# Side-chain swaps in a minibinder against an XRE family transcriptional regulator

The starting design was a 73-residue minibinder with three helices, set against the C-terminal helix and tail of an XRE family transcriptional regulator. Its structures and the binding effects described here may be plausible, but all were computed and none was measured.

Target sequence: MNKKLLRSEMILHDDTNSTLANALGISPQSLSSKMNETNGAEFTQKEISKIRARYSLTDEKVIAIFFTASVS

Starting binder sequence: SSEESEEELEREAVEFVIRVLRDVSAQEGSSAYLGLSDEQLEEVKEEFRREWRTDPVFKSTVLSGLKRARAQQ

The predicted pose of the binder on its target:
């Protein structure tokens, strides 16, 4: 996932890790693990849906944030 | 036509995803998906073919975006 782009959306909508985590119904630690992919942590479909709705993301933004390729 | 092979749909979906990622990279001032060698581009395409085939969240999101893009033609 693209942490920088998600963080930019959070800033645009005046969210912190605490406020977004609360909106998702998860702990701030769980949110941080998913954003950093700690131990392979990922956002669920339900969480992606909530973030999409909260920030009014287009399909293109959802792709660019949550579905990235490994390029060298 | 009203019918489309799964192979054709997959090809268009992968091309759409690459277009989206290039556009977002350009907006961010990044060259991440710009300037790929032919070999690197093929590796990226193969990764998204695999995601299309195995990740239903990816497939549904991409399909939604692709259908909207087609409707604007």
């Amino acid at each position: 996932m693209n942490k920088k782009l998600l963080r930019s959306e959070m800033i645009l909508h005046d969210d912190t890790n605490s406020t977004l985590a609360n909106a998702l119904g998860i702990s701030p630690q769980s949110l941080s693990s998913k954003m950093n992919e700690t131990n392979g942590a990922e956002f669920t479909q339900k969480e992606i849906s909530k973030i999409r709705a909260r920030y009014s993301l287009t399909d293109e933004k959802v792709i660019a944030i949550f579905f990235t390729a490994s390029v060298s | 036509s009203s019918e489309e092979s799964e192979e054709e749909l997959e090809r268009e979906a992968v091309e759409f995803v690459i277009r989206v990622l290039r556009d977002v990279s350009a907006q961010e001032g990044s060259s991440a998906y710009l300037g790929l060698s032919d070999e690197q581009l093929e590796e990226v395409k193969e990764e998204f073919r695999r995601e299309w085939r195995t990740d239903p969240v990816f497939k549904s999101t991409v399909l939604s975006g692709l259908k909207r893009a087609r409707a604007q033609q």

On binder helix 1, V20, L21 and V24 covered target E60, I63 and A64, while E28 reached target L5. On helix 3, V57, F58, T61 and V62 met a largely nonpolar surface around target V62, I63 and F67, and binder S64, G65 and R68 made polar contacts with target D59. Helix 2 and the loop before it followed the target's tail, from T68 to S72.

Each design was made from the best one so far, called the baseline. Every swap was in the binder.

## Design 1: A32K

A32K, in the loop after helix 1, was predicted to improve binding. The alanine had made no lasting contact with the target, whereas the lysine hydrogen-bonded to the backbone of target A69 and lay against target V71. An extended tail leaves backbone groups exposed, and a long side chain with a polar tip probably suited it. This design became the baseline.

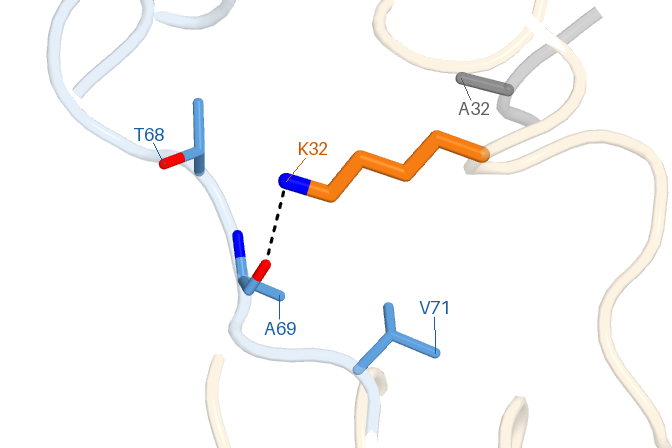
A32K beside target T68, A69 and V71, with the old side chain in gray, the new one in orange and target residues in blue. In every panel, a dashed line is a polar contact in that particular model; the text goes by what most predictions agree on, which may be fewer bonds.

## Design 2: E47Q

With E47Q in helix 2, the design outperformed the baseline in silico. The glutamine kept the glutamate's contact with target A69 and its hydrogen bond to the backbone of target S70, and it also rested against S70. Elsewhere, binder T61 gained target I63 and binder K32 left target V71. An amide can both donate and accept hydrogen bonds, so it may have matched this uncharged stretch better than a carboxylate. The swap was carried forward with A32K.

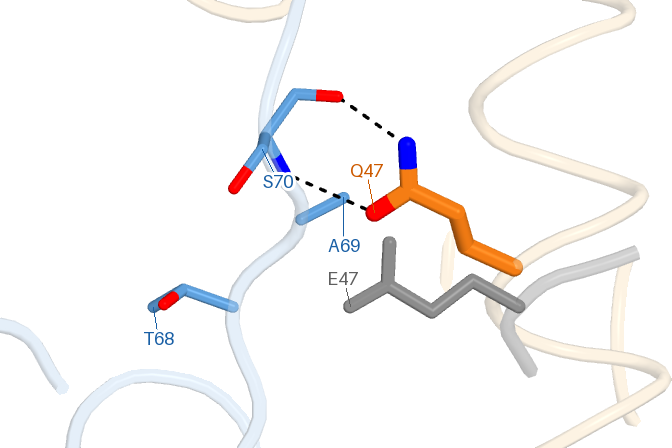
E47Q with target T68, A69 and S70.

## Design 3: Y33N and G65A

Pairing Y33N in the loop with G65A in helix 3 was computed to be strongly unfavorable. The binder could no longer be placed reliably, so its new contacts were unknown. In the baseline, Y33 had hydrogen-bonded to the backbone of target A69, and the backbone of G65 to target D59. Asparagine may have been too short, or the added methyl may have crowded a close approach, but the two effects could not be separated. Neither swap was kept.

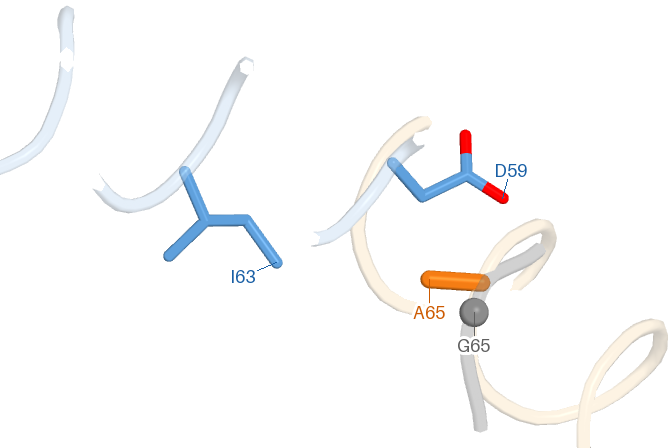
G65A laid onto the baseline pose, with target D59 and I63.

## Design 4: V20S and V57A

The design carrying V20S in helix 1 and V57A in helix 3 underperformed badly in silico and was dropped. The serine still met target E60 and also touched I63, but the alanine only grazed target F43 and Q45, giving up the valine's contact with F67. Helix 1 gained contacts with target I63 and F67, while binder K32 lost its hydrogen bond to the tail and binder F48 left target T68 and A69. This suggested that the binder had shifted as nonpolar bulk was removed, though either swap could have been responsible.

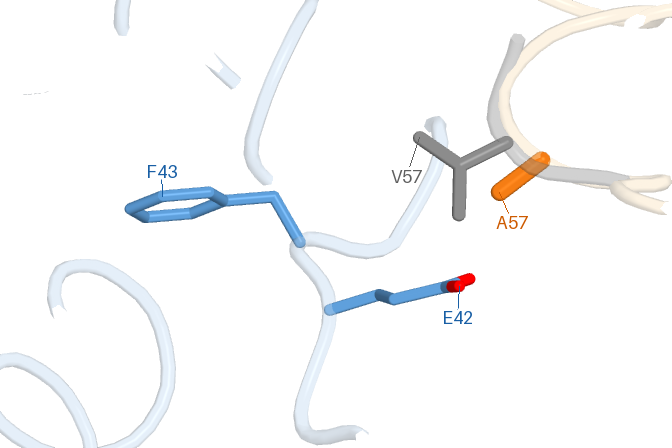
V57A with target E42 and F43, the earlier binder laid onto the new pose.

## Design 5: E51R and V57L

E51R in helix 2 and V57L in helix 3 were together computed to be favorable. The glutamate had had no regular partner, whereas the arginine lay against target F67. The leucine retained the valine's contacts with target Q45 and F67 and extended to I48, although binder T61 lost target I63. Fuller coverage of the patch around target F67 was a reasonable explanation, with neither swap isolated. Both joined A32K and E47Q in the baseline.

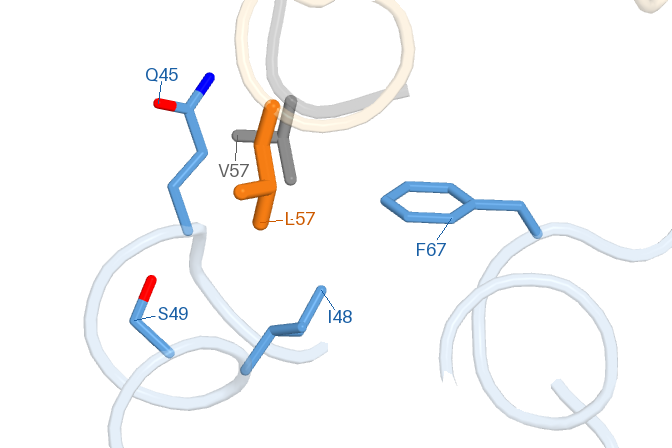
V57L among target Q45, I48, S49 and F67.

## Design 6: E28Q

E28Q, at the end of helix 1, left predicted binding essentially unchanged. Glutamine leaned on target L5 just as glutamate had. That contact probably depended on the methylene groups the two share, with the charge counting for little. The baseline kept E28.

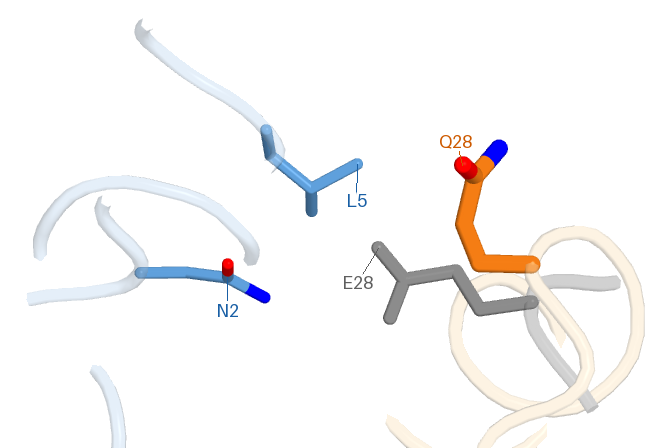
E28Q near target N2 and L5.

## Design 7: F48R

The helix 2 swap F48R was predicted to impair binding severely. The phenylalanine had spread across target F67, T68 and A69. The arginine still touched A69 and hydrogen-bonded to the target backbone at F67 and T68, while binder Y33 gained target V71 and binder L21 lost target A64. The new hydrogen bonds apparently did not repay the loss of an aromatic surface and the likely cost of partly burying a charge. F48 stayed.

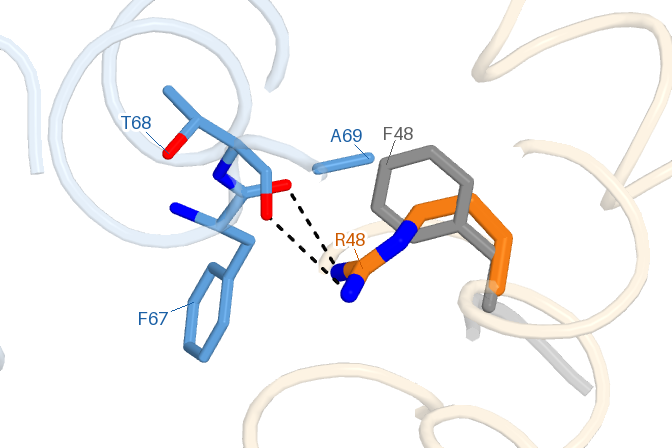
F48R against target F67, T68 and A69.

## Design 8: D55N

D55N, in the loop between helices 2 and 3, was computed to be neutral and was not adopted. Both side chains only brushed target Q45 and F67, so the charge presumably mattered little there. Binder R51 picked up a hydrogen bond to the backbone of target T68, with no evident benefit.

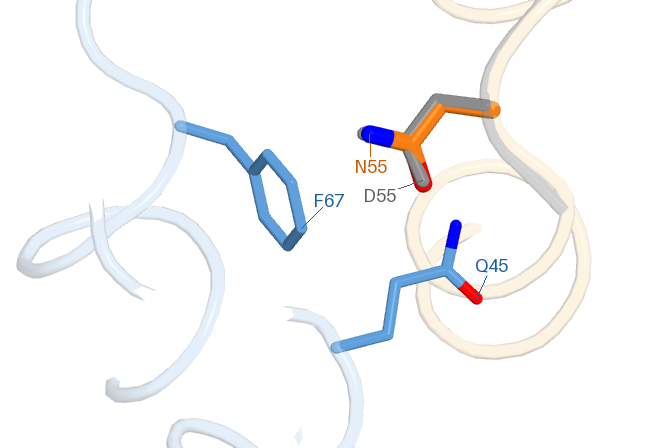
D55N with target Q45 and F67.

## Design 9: F16L and E43P

Combining F16L in helix 1 with E43P in helix 2 was computed to be highly unfavorable, and no dependable binding arrangement emerged. F16 had been at the fringe of target E60 and I63, while E43 had hydrogen-bonded to target S72. Proline cannot make that side-chain bond and tends to disrupt a helix, which made it the likelier cause, although the loss of the aromatic ring could also have disturbed the binder's fold. Both swaps were discarded.

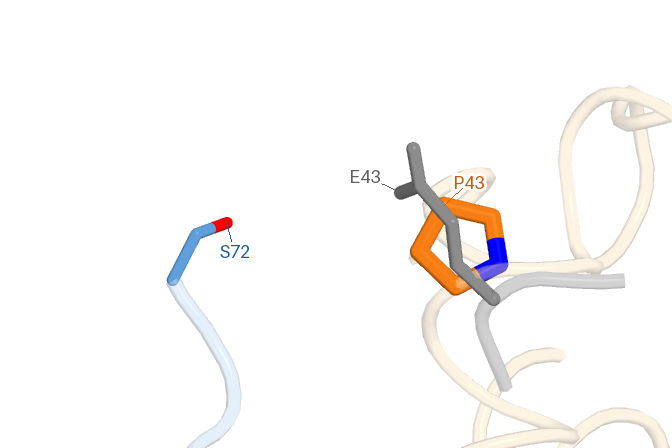
E43P beside target S72.

## Design 10: L21F and T61K

With L21F in helix 1 and T61K in helix 3, the design fell far below the baseline in silico, and its position on the target was uncertain. L21 had sat against target I63 and A64, and T61 against target D59 and V62. Either larger replacement might have overfilled its site, even with an aspartate nearby as a possible partner for the lysine. The baseline stood.

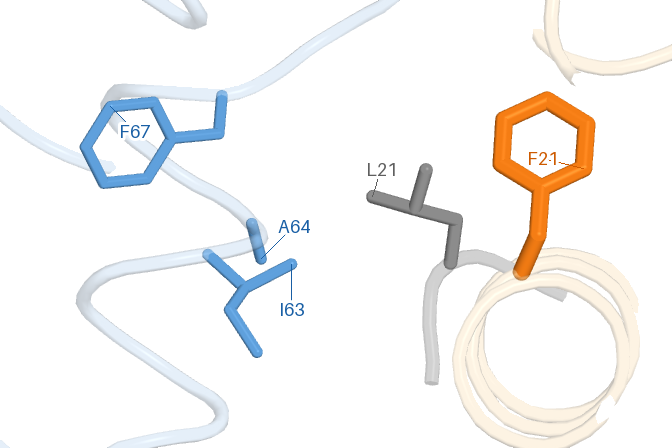
L21F superimposed on the baseline pose, with target I63, A64 and F67.

## Design 11: G65K

On its own, G65K in helix 3 was predicted to impair binding greatly, and it was rejected. The glycine backbone had hydrogen-bonded to target D59, whereas the lysine variant gave no trustworthy complex. Helix 3 probably passed too close to the target here to admit a side chain. That reading also fitted design 3, where alanine occupied this position alongside another swap.

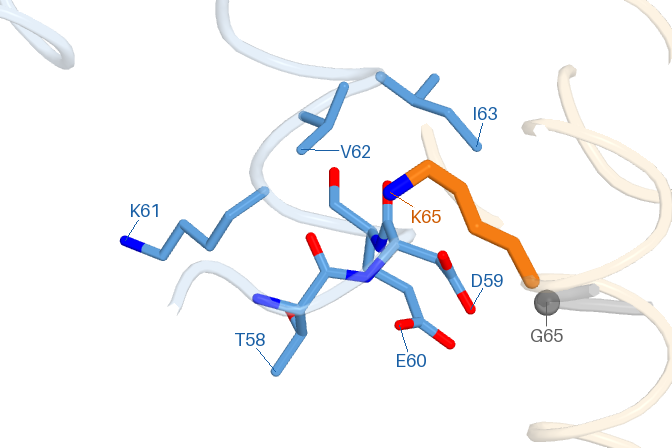
G65K laid onto the baseline pose, beside target residues T58 through I63.

## Design 12: V44L

V44L, in helix 2, underperformed in silico and was set aside. The valine had rested on target A69, but the leucine met target V71 instead. Binder L36 lost its own contact with V71, and binder Q47 no longer nestled against target A69 and S70. The longer side chain seemed to disturb how its neighbors held the tail.

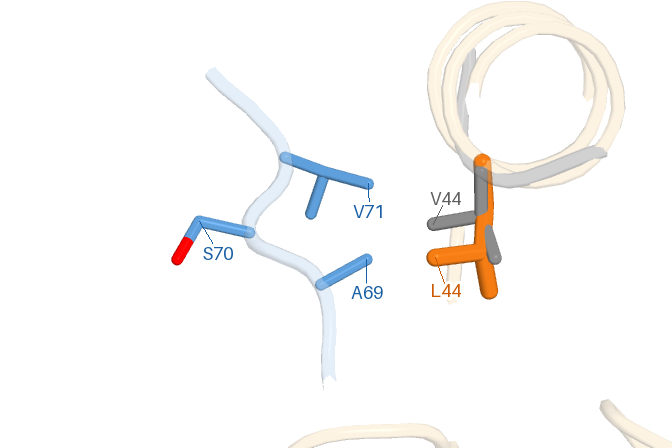
V44L with target A69, S70 and V71.

## Design 13: L21M and Q40H

L21M in helix 1 and Q40H in helix 2 made no appreciable difference to predicted binding. Methionine covered target I63 and A64 as leucine had, consistent with its similar size and nonpolar character. Histidine stayed against target V71 but lacked the glutamine's hydrogen bond to the backbone of target S72. Binder T61 gained target I63, and binder F48 lost target T68. These changes were either minor or offsetting, and neither swap was retained.

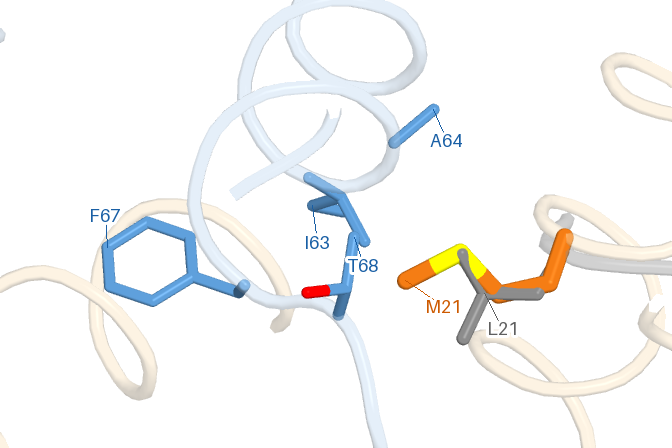
L21M near target I63, A64, F67 and T68.

## Design 14: F16Y and E28Q

Two helix 1 swaps, F16Y and E28Q, performed on a par with the baseline in silico. The tyrosine turned a marginal contact into a hydrogen bond with target E60, and the glutamine bonded to target N2 while remaining against target L5. Such bonds at the rim of an interface compete with water, which may explain why they added so little. The pair was not carried forward.

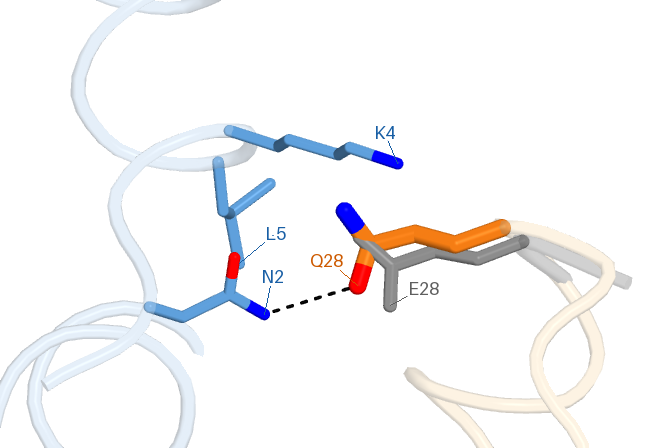
E28Q with target N2, K4 and L5.

## Design 15: R51W and L57G

R51W in helix 2, together with L57G in helix 3, was computed to be very unfavorable. Tryptophan kept the arginine's contact with target F67 and added T68. Glycine, however, gave up target I48 and F67 and scarcely reached Q45. Binder K32 and Q47 also lost their hydrogen bonds to the tail. The pattern recalled design 4 and suggested that position 57 needed bulk, although the tryptophan could have contributed. R51 and L57 remained.

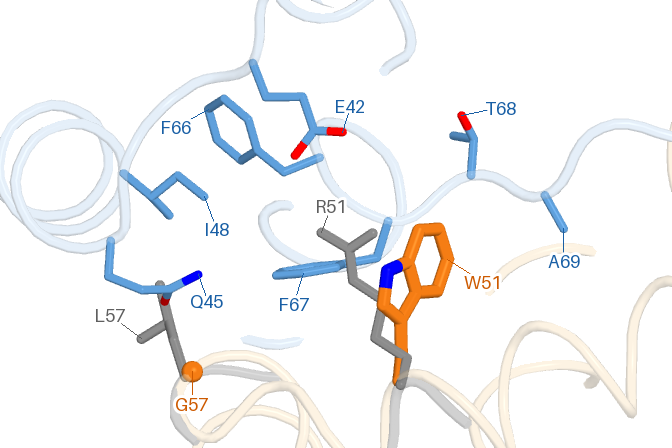
R51W and L57G with the target surface around Q45, I48, F67 and T68.

## Design 16: Q27E

Predicted binding was about the same after Q27E in helix 1. Neither glutamine nor glutamate engaged the target consistently, so the added charge probably had little to act on. The baseline kept Q27.

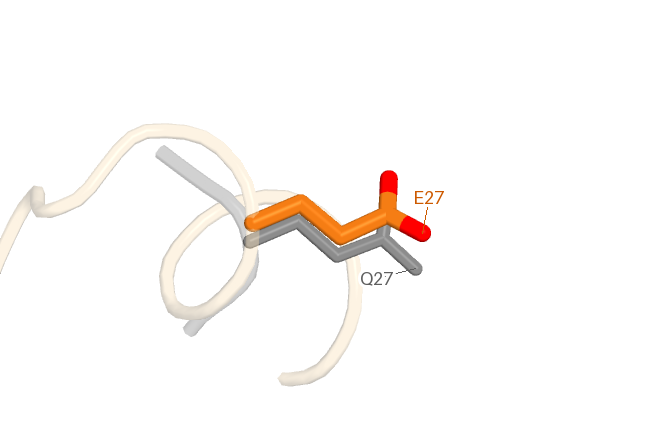
Q27E, with no target residue close enough to be drawn.

## Design 17: V20Y and Q47L

V20Y in helix 1 and Q47L in helix 2 were predicted to impair binding sharply, leaving the complex too uncertain to interpret. V20 had fitted against target E60 and I63, where a tyrosine may have been too large. Leucine, for its part, could not reproduce a glutamine side chain's hydrogen bond to the backbone of target S70. Either might have explained the result, and both were dropped.

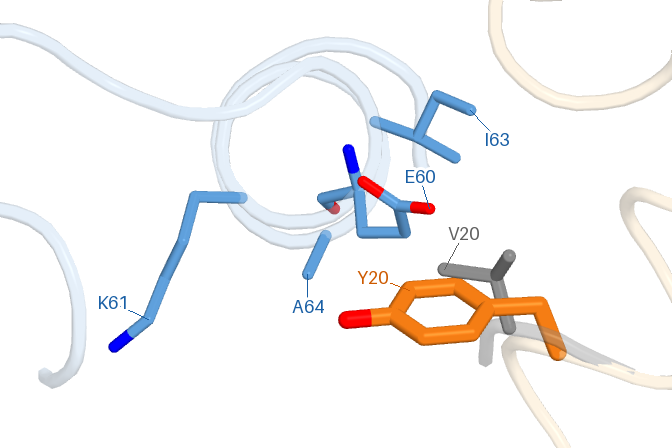
V20Y with target E60, K61, I63 and A64.

## Design 18: S5T and R51M

The combination of S5T in helix 1 and R51M in helix 2 was computed to be roughly neutral and was not kept. Position 5 had no steady partner with either residue. Methionine lay against target F67 as arginine had, while target I63 gained binder T61 and lost binder V20. This suggested that a long side chain at position 51 could serve without a positive charge.

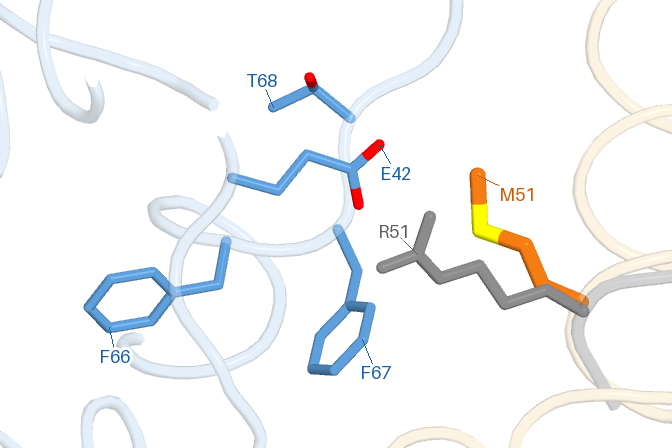
R51M near target E42, F66, F67 and T68.

## Design 19: V44L and D55P

V44L in helix 2, now paired with D55P in the following loop, underperformed by a wide margin in silico and was rejected. This time the leucine touched both target A69 and V71, but binder L36 again lost V71, and binder Q47 again sat less closely on target S70. The proline only skimmed target Q45, where the aspartate had also brushed F67. Binder P56 came against Q45, and binder R51 bonded to the target backbone at F67 and T68. Because V44L alone had done less harm, the proline probably added to the loss, though the contacts did not show how.

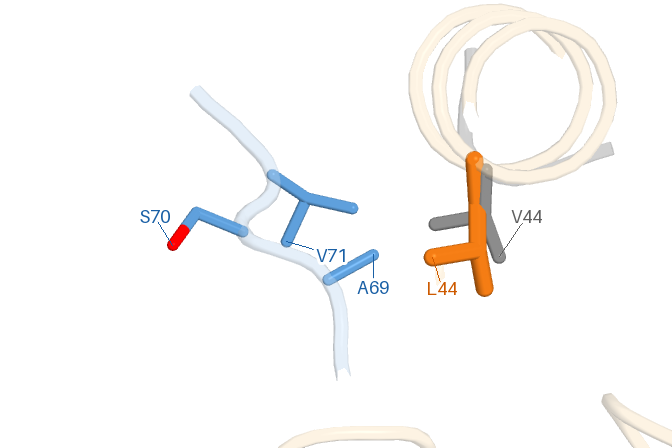
V44L alongside target A69, S70 and V71.

## The final design: A32K, E47Q, E51R and V57L

The best design overall was design 5, which carried A32K, E47Q, E51R and V57L. It far outperformed the starting design in silico, and its interface was predicted with confidence.

Final binder sequence: SSEESEEELEREAVEFVIRVLRDVSAQEGSSKYLGLSDEQLEEVKEQFRRRWRTDPLFKSTVLSGLKRARAQQ

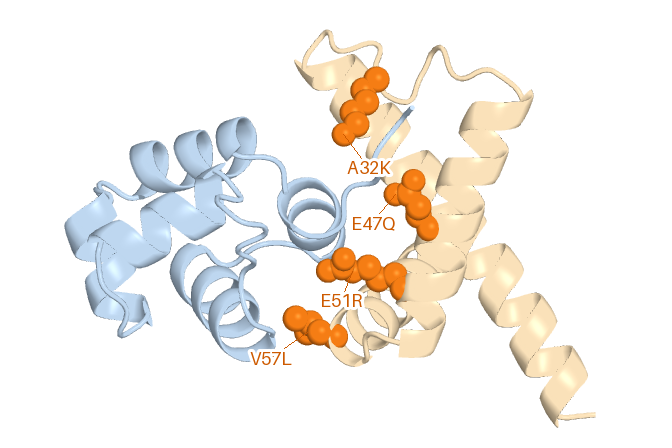
The whole final complex, with the target in pale blue, the binder in pale orange and the side chains that differ from the start as orange spheres.

## What this target wants from a binder

The predictions favored a well-fitted nonpolar cover over target I63, A64 and F67. The clearest single case was binder F48, where phenylalanine did far better than arginine. Paired swaps pointed to leucine at position 57, reaching target I48, and to a long side chain such as arginine or methionine at 51. They also supported moderate nonpolar residues on helix 1, with valine at 20 and leucine or methionine at 21.

Along the target's tail, the predictions favored long polar side chains able to bond to exposed backbone, namely lysine at binder position 32 and glutamine at 47, with a compact valine at 44. Against target D59 they favored keeping glycine at binder position 65, surrounded by T61, S64 and R68.

The swaps to avoid on their own evidence were F48R, G65K and, less severely, V44L. Shrinking position 57, placing aromatics at 20 or 21, and introducing proline at 43 or 55 all accompanied large predicted losses, though always with a second swap. Removing or adding a peripheral charge at binder positions 27, 28 or 55, or gaining hydrogen bonds at the rim, made little computed difference.